# Tuning a nanobody against YtxJ

The target was YtxJ, a bacillithiol system redox-active protein from Bacteroidota, or possibly one domain of it: MNWKHLTTLDELEQAREQSFNHPVLFFKHSTTCSISRTALDRLERNWATGQVPDLEAFFIDLKRFRDVSNAVAEQMGVAHESPQAIVIQQGKVVYHASHFSIDWSDLLRAARTGVKN

The starting binder was this nanobody: QVQLQESGGGLVQAGGSLRLSCAASGRTSGLYIVGWFRQAPGKEREFVATVNWRGGSTVYADFVKGRFTLSRDNAKNMVYLQMNSLKPEDTAVYYCGALLLVDPDDPDDLDVYWGQGTQVTVSS

Predicted starting complex, target first:
């Protein structure tokens, strides 16, 4: 799995602009949170075994890059949680989930269609 | 540390109903999210429904919306799953799971606890 790490607000804006070309995933990870590690491992396993046409995946280490994590919440209108997965298409959130509710099948469906509002 | 105890599983015919209960005990003041999960033979454990303990908001997996209802009793530290219109594919071990705050000053630092599971079998 090829995570692209977001460490600056400029990188976040560039990633958001890419959502007009293909679906974009933001994953917020807390390095001190065991459930965040478990959710990340589950996503990585499913990515390796599933077909993901052109979903671009961005990783946010929220303990190191709090400003980027806060900007995601502000710009996407999704209250901050960790772990949290957010998928956007054409600048709009098409999926978000946190903790236990992060589900690969739901995420993939939203990324493929871009229309389950 | 918190302990979770499930009950209410059993054998039921397709179209029937069951009500699962989860009792939380121990250090329950840190409860953040509590919910239900299931694991069928040969499959990974999957999310069913959760409630945010403070605000009471619920989240359901797409496959169970409309058939299952999650409710809670904060005074008794109980969470319930009312399961209606049951199908054979709902057959699984159902687990209660909880997230607890490890540090009240760091809401991004959570631990997970699991119950022992209760078997639900739906016959055709």
């Amino acid at each position: 799995m090829n995570w692209k790490h977001l460490t600056t607000l400029d990188e976040l804006e560039q990633a958001r602009e890419q959502s007009f070309n293909h679906p974009v995933l933001f994953f917020k990870h807390s390095t001190t949170c065991s459930i965040s590690r478990t959710a990340l491992d589950r996503l990585e396993r499913n990515w390796a075994t599933g077909q993901v046409p052109d979903l671009e995946a961005f990783f946010i280490d929220l303990k190191r890059f709090r400003d980027v994590s806060n900007a995601v919440a502000e710009q996407m209108g999704v209250a901050h949680e960790s772990p949290q997965a957010i998928v956007i298409q054409q600048g709009k959130v098409v999926y978000h989930a946190s903790h236990f509710s992060i589900d690969w099948s739901d995420l993939l469906r939203a990324a493929r269609t871009g229309v389950k509002n | 540390q918190v302990q979770l105890q499930e009950s209410g599983g059993g054998l039921v015919q397709a179209g029937g109903s069951l009500r699962l209960s989860c009792a939380a005990s121990g250090r329950t003041s840190g409860l953040y999210i509590v919910g239900w999960f299931r694991q069928a033979p040969g499959k990974e454990r999957e999310f069913v429904a959760t409630v945010n303990w403070r605000g009471g908001s619920t989240v359901y997996a797409d496959f169970v919306k409309g058939r299952f209802t999650l409710s809670r009793d904060n005074a008794k530290n109980m969470v319930y799953l009312q399961m209606n219109s049951l199908k054979p594919e709902d057959t699984a071990v159902y687990y209660c799971g909880a997230l607890l705050l490890v540090d009240p000053d760091d809401p991004d630092d959570l631990d997970v606890y699991w119950g022992q599971g209760t078997q639900v079998t739906v016959s055709s």

The site included target residues I35, H99 and F100, the mostly polar stretches S30 to S34 and H80 to S82, and the positively charged K63 and R66. The nanobody gathered hydrophobic side chains around F100, while its CDR3 loop reached toward the positive charges. Numbering is sequential along each chain and follows no antibody scheme.

The structures and the effects on binding are all computational predictions, not experimental measurements. Each candidate added one mutation to the best design so far, called the reference, and was compared with it.

## 1. Y to R at position 32

In CDR1, the binder's Y32 rested against target H99. Replacing it with arginine was expected to leave affinity about the same, so the reference stood.

The arginine found no lasting partner, although binder D106 gained a salt bridge to target R66. Either the tyrosine's packing mattered little or that gain offset its loss.

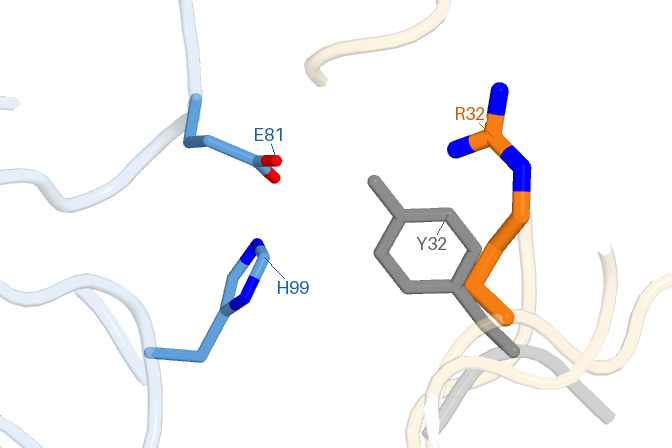
Y to R at position 32, with the old side chain in gray, the new one in orange, and target E81 and H99 in blue. Here and below, any dashes link polar atoms that lie close in one sampled model; the description keeps to bonds found in a majority of the models.

## 2. D to Y at position 109

The CDR3 residue D109 only grazed target T32 and C33. With tyrosine there, predicted affinity hardly moved, and the mutation was set aside.

The ring made no consistent contact with the target, suggesting that the extra bulk had nothing to settle against.

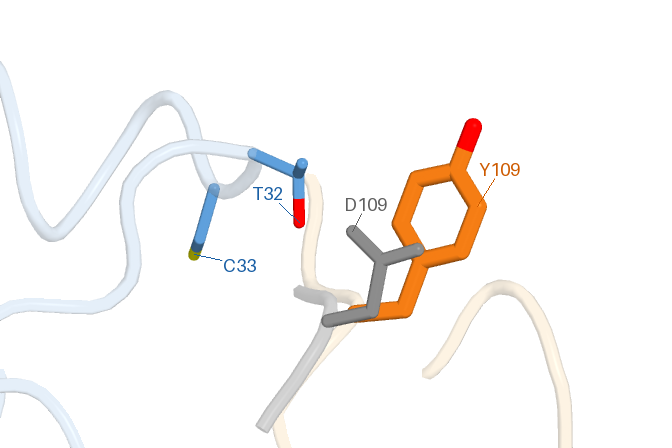
D to Y at position 109, with target T32 and C33.

## 3. L to Y at position 110

Next door, L110 brushed target C33, S34, I35, S82 and H99. A tyrosine in its place brought no appreciable change in expected affinity and was not kept.

The tyrosine lay against C33, I35 and H99 and hydrogen-bonded to the backbone of S82. Meanwhile, binder D108 lost its backbone hydrogen bond to target S30 and its packing against S82, so gains and losses may have canceled.

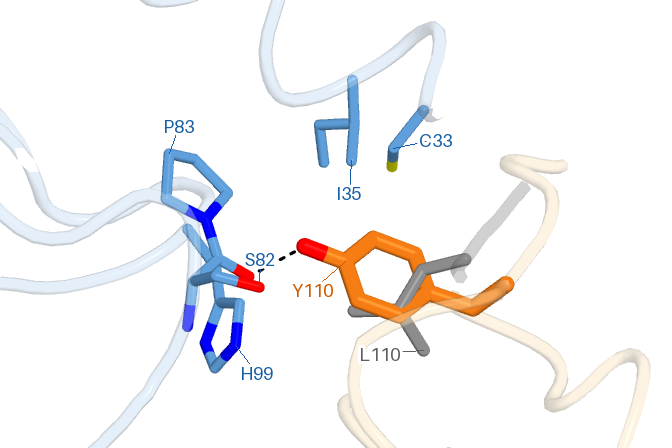
L to Y at position 110, among target C33, I35, S82, P83 and H99.

## 4. D to S at position 109

This candidate put serine in place of D109, the aspartate lightly touching target T32 and C33. The mutation was expected to enhance affinity, and the candidate became the reference.

Serine itself only skimmed T32. Elsewhere, binder L110 gained a backbone-to-backbone hydrogen bond with target S34, and binder Y32 bonded to target E81. Binder T50 lost contact with target F100, and binder D108 lost its bond to target S30. A small, uncharged residue may have let the loop settle more favorably.

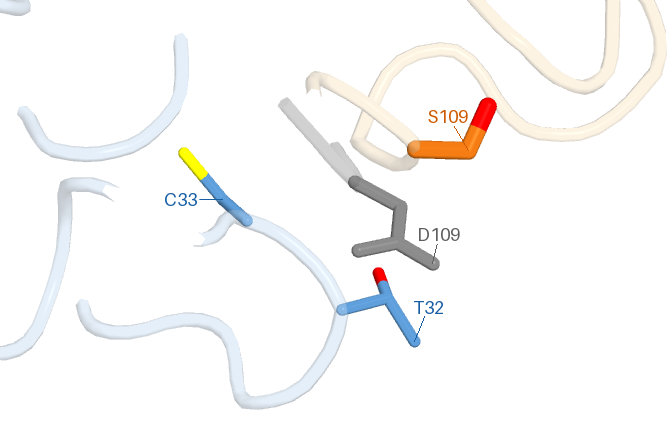
D to S at position 109, beside target T32 and C33.

## 5. D to T at position 106

The binder's D106, in CDR3, formed a salt bridge with target K63. Threonine here was expected to reduce affinity sharply and was rejected.

The modeling gave no reliable placement for this binder, so its contacts could not be read. Removing a negative charge beside a positive patch was a plausible cause.

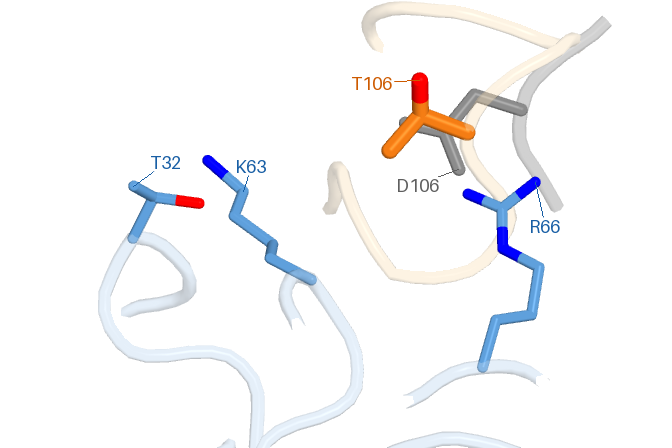
D to T at position 106, near target T32, K63 and R66.

## 6. V to I at position 112

V112 in CDR3 leaned on target I35 and hydrogen-bonded through its backbone to target S34. Isoleucine was expected to enhance affinity, and it joined S109 in the reference.

The new residue kept those interactions and also reached target F100. Its extra carbon probably filled space between the hydrophobic side chains while preserving valine's branched shape.

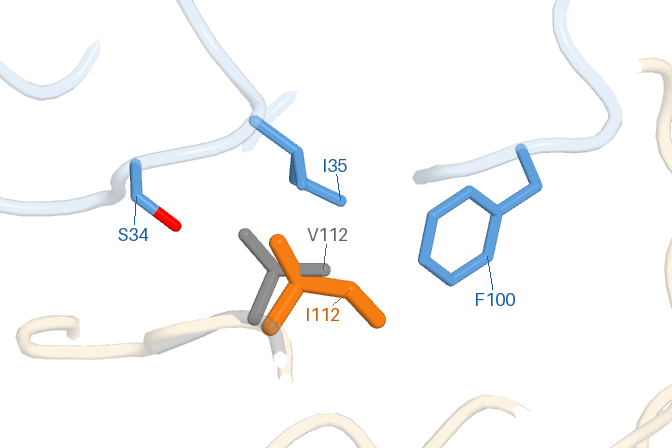
V to I at position 112, with target S34, I35 and F100.

## 7. L to I at position 99

Near the start of CDR3, L99 sat against target I35 and H99. Swapping it for its isomer, isoleucine, produced a large drop in expected affinity, so leucine stayed.

Isoleucine still touched I35 but traded H99 for target F100. Its branch lies closer to the backbone and may have fitted poorly, though the contacts alone did not explain so large an effect.

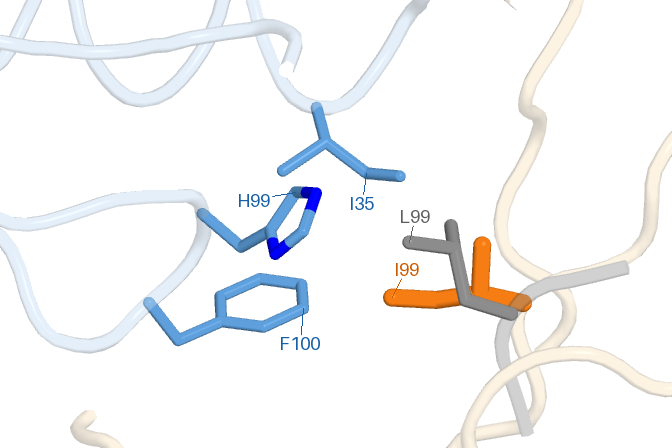
L to I at position 99, with target I35, H99 and F100.

## 8. L to Y at position 110

In the current reference, L110 touched target C33, and its backbone hydrogen-bonded to the backbones of target T32 and S34 and to the S34 side chain. Tyrosine, tried in this new setting, was expected to reduce affinity and was discarded.

The C33 contact and backbone pairing survived, but the bond to the S34 side chain did not. Binder Y32 and D108 gained contacts with target H99 and S30, respectively, leaving no clear explanation. Perhaps the more closely engaged loop accommodated a rigid ring less easily than before.

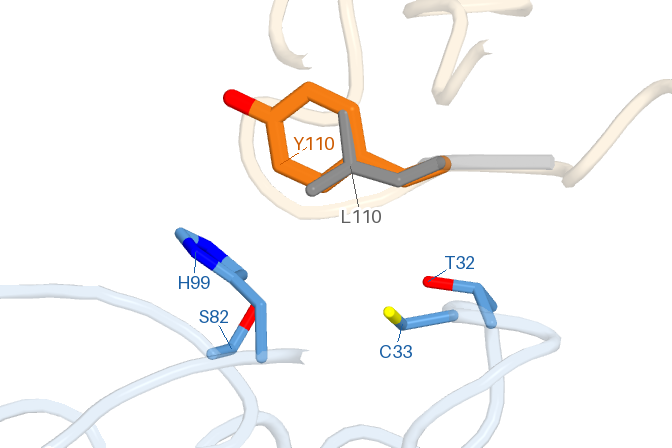
L to Y at position 110, beside target T32, C33, S82 and H99.

## 9. L to K at position 110

Here lysine replaced the same leucine, which lay against target C33 with its backbone paired to T32 and S34. This mutation was expected to enhance affinity greatly, and it was carried forward with S109 and I112.

Lysine preserved the pairing and the C33 contact, although it too gave up the bond to the S34 side chain. It added hydrogen bonds to the backbone and side chain of target S82, while binder D108 gained contacts with target S30, H80 and S82. A slender, flexible chain with a hydrogen-bonding tip probably reached S82 without disturbing its neighbors.

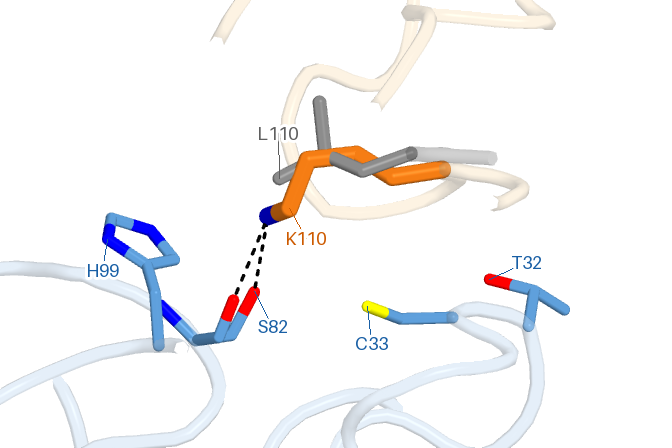
L to K at position 110, beside target T32, C33, S82 and H99.

## 10. N to Y at position 52

N52 in CDR2 had no stable contact with the target. Expected affinity was essentially unchanged by a tyrosine there, and the reference kept its asparagine.

The tyrosine both packed against target H99 and hydrogen-bonded to it. These contacts did not account for the flat result, a reminder that touching more of a target need not improve a design.

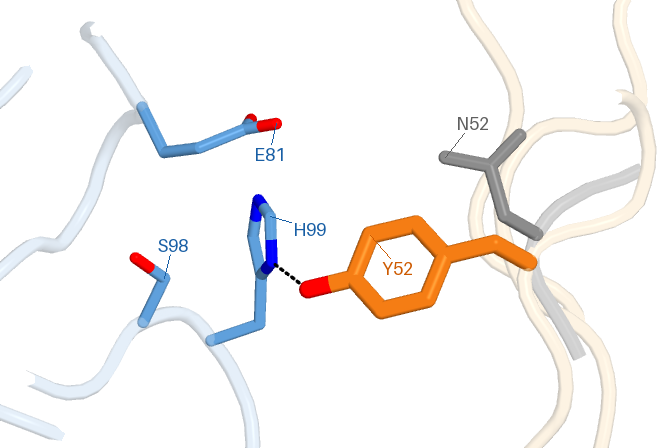
N to Y at position 52, near target E81, S98 and H99.

## 11. L to I at position 99

With K110 in place, binder L99 rested only on target I35. Isoleucine was again expected to reduce affinity severely, and was not adopted.

It touched target I35, H99 and F100, and binder K110 and D111 gained polar contacts. However, binder I33 lost its packing against F100, and binder I112 lost its backbone bond to target S34. The penalty in both backgrounds suggested that leucine's shape suited the surrounding packing better.

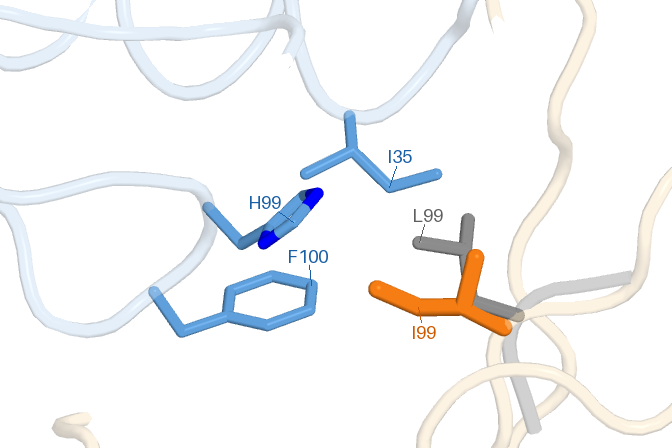
L to I at position 99, alongside target I35, H99 and F100.

## 12. I to T at position 112

Binder I112 spanned target I35 and F100, with its backbone bonded to S34. The mutation to threonine brought a steep fall in predicted affinity, so isoleucine remained.

Threonine held the backbone bond but lost the hydrophobic packing. Valine, isoleucine and threonine all branch at the same carbon, so the likely difference among them was how much nonpolar surface they offered.

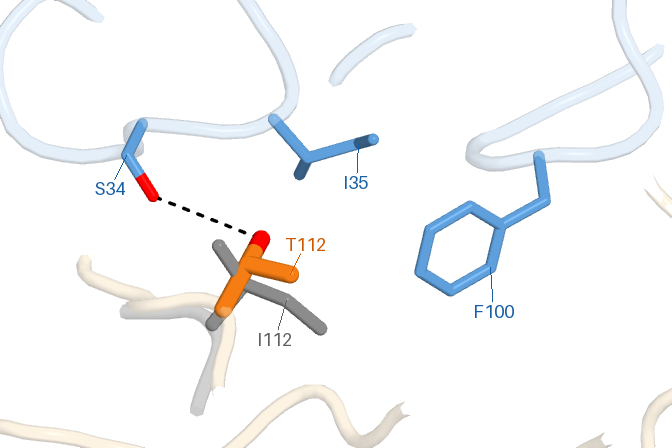
I to T at position 112, with target S34, I35 and F100.

## 13. D to L at position 106

By now, binder D106 lay against target K63 and formed salt bridges with K63 and R66. Leucine, roughly similar in shape but uncharged, was expected to reduce affinity substantially and was dropped.

As with threonine, the complex could not be modeled with confidence. That polar and hydrophobic replacements both fared so badly pointed to the negative charge as the important feature.

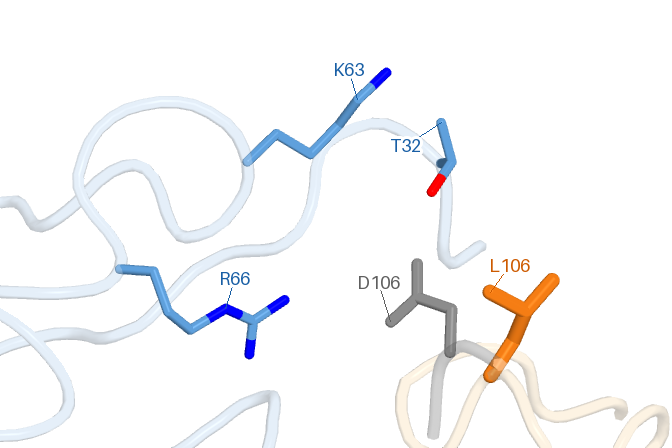
D to L at position 106, near target T32, K63 and R66.

## 14. L to I at position 100

L100 in CDR3 made no persistent contact with the target. Changing it to isoleucine left expected affinity about level, and the reference was retained.

Isoleucine did not engage the target either, which probably explained why a swap so costly at position 99 was tolerated one residue away.

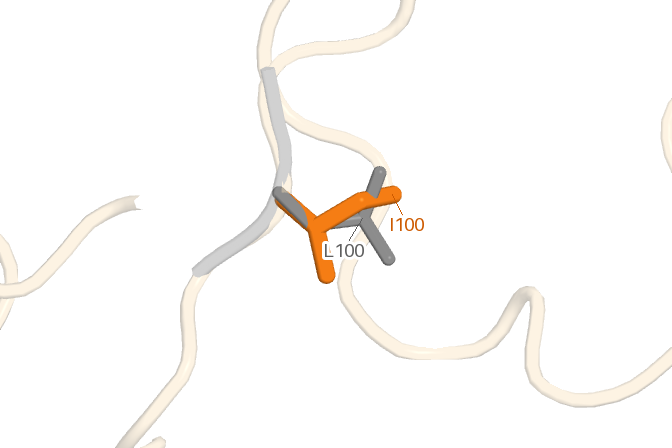
L to I at position 100, with no target residue close enough to be drawn.

## 15. D to E at position 108

Binder D108 sat within a dense network. Its backbone hydrogen-bonded to target S30 and T32, and it nestled against L62, H80 and S82. It also formed a salt bridge with R66 and hydrogen bonds with H80 and S82. Lengthening it to glutamate was expected to reduce affinity, so aspartate was kept.

Glutamate retained those polar interactions, but its packing shifted away from S82 toward target K63 and R66, and binder S109 lost a hydrogen bond to target T32. The longer side chain may have nudged the loop out of its preferred fit.

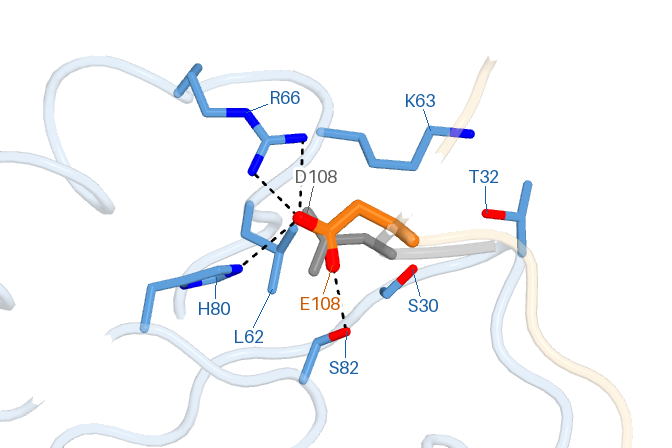
D to E at position 108, among target S30, T32, L62, K63, R66, H80 and S82.

## The final design and what the target wants

The best design was candidate 9, which combined D to S at position 109, L to K at position 110 and V to I at position 112. Together these were expected to enhance affinity greatly over the start, and the interface was modeled with confidence.

Its sequence was: QVQLQESGGGLVQAGGSLRLSCAASGRTSGLYIVGWFRQAPGKEREFVATVNWRGGSTVYADFVKGRFTLSRDNAKNMVYLQMNSLKPEDTAVYYCGALLLVDPDDPDSKDIYWGQGTQVTVSS

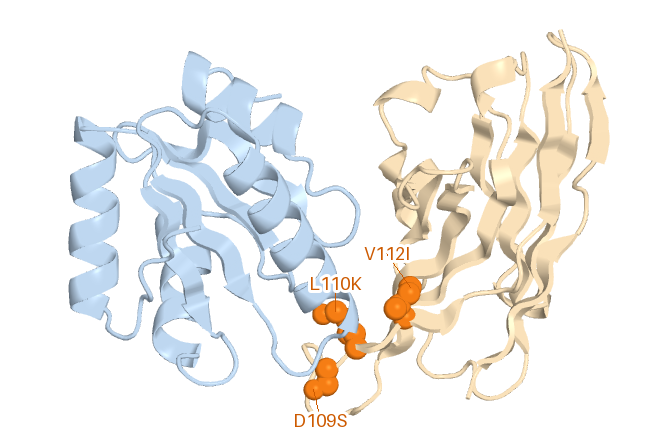
The final complex, with the target in pale blue, the binder in pale orange, and the side chains that differ from the start as orange spheres.

The predictions favored a CDR3 with aspartates at positions 106 and 108 facing the target's K63 and R66 patch. They also favored a small serine at 109, and a lysine at 110 that reached target S82 while its backbone paired with T32 and S34. Against target I35 and F100, the preferred residues were leucine at 99 and isoleucine at 112. Binder I33, F37 and F47 also surrounded F100, and binder E44 formed salt bridges with target R42 and R45, though these positions were never varied.

Tyrosine at binder position 52, 109 or 110 brought no predicted benefit, and at 110 it became a liability once S109 and I112 were present. Above all, the predictions argued against removing the charge at 106, moving the branch at 99 or making 112 polar, and, less strongly, against lengthening the acid at 108.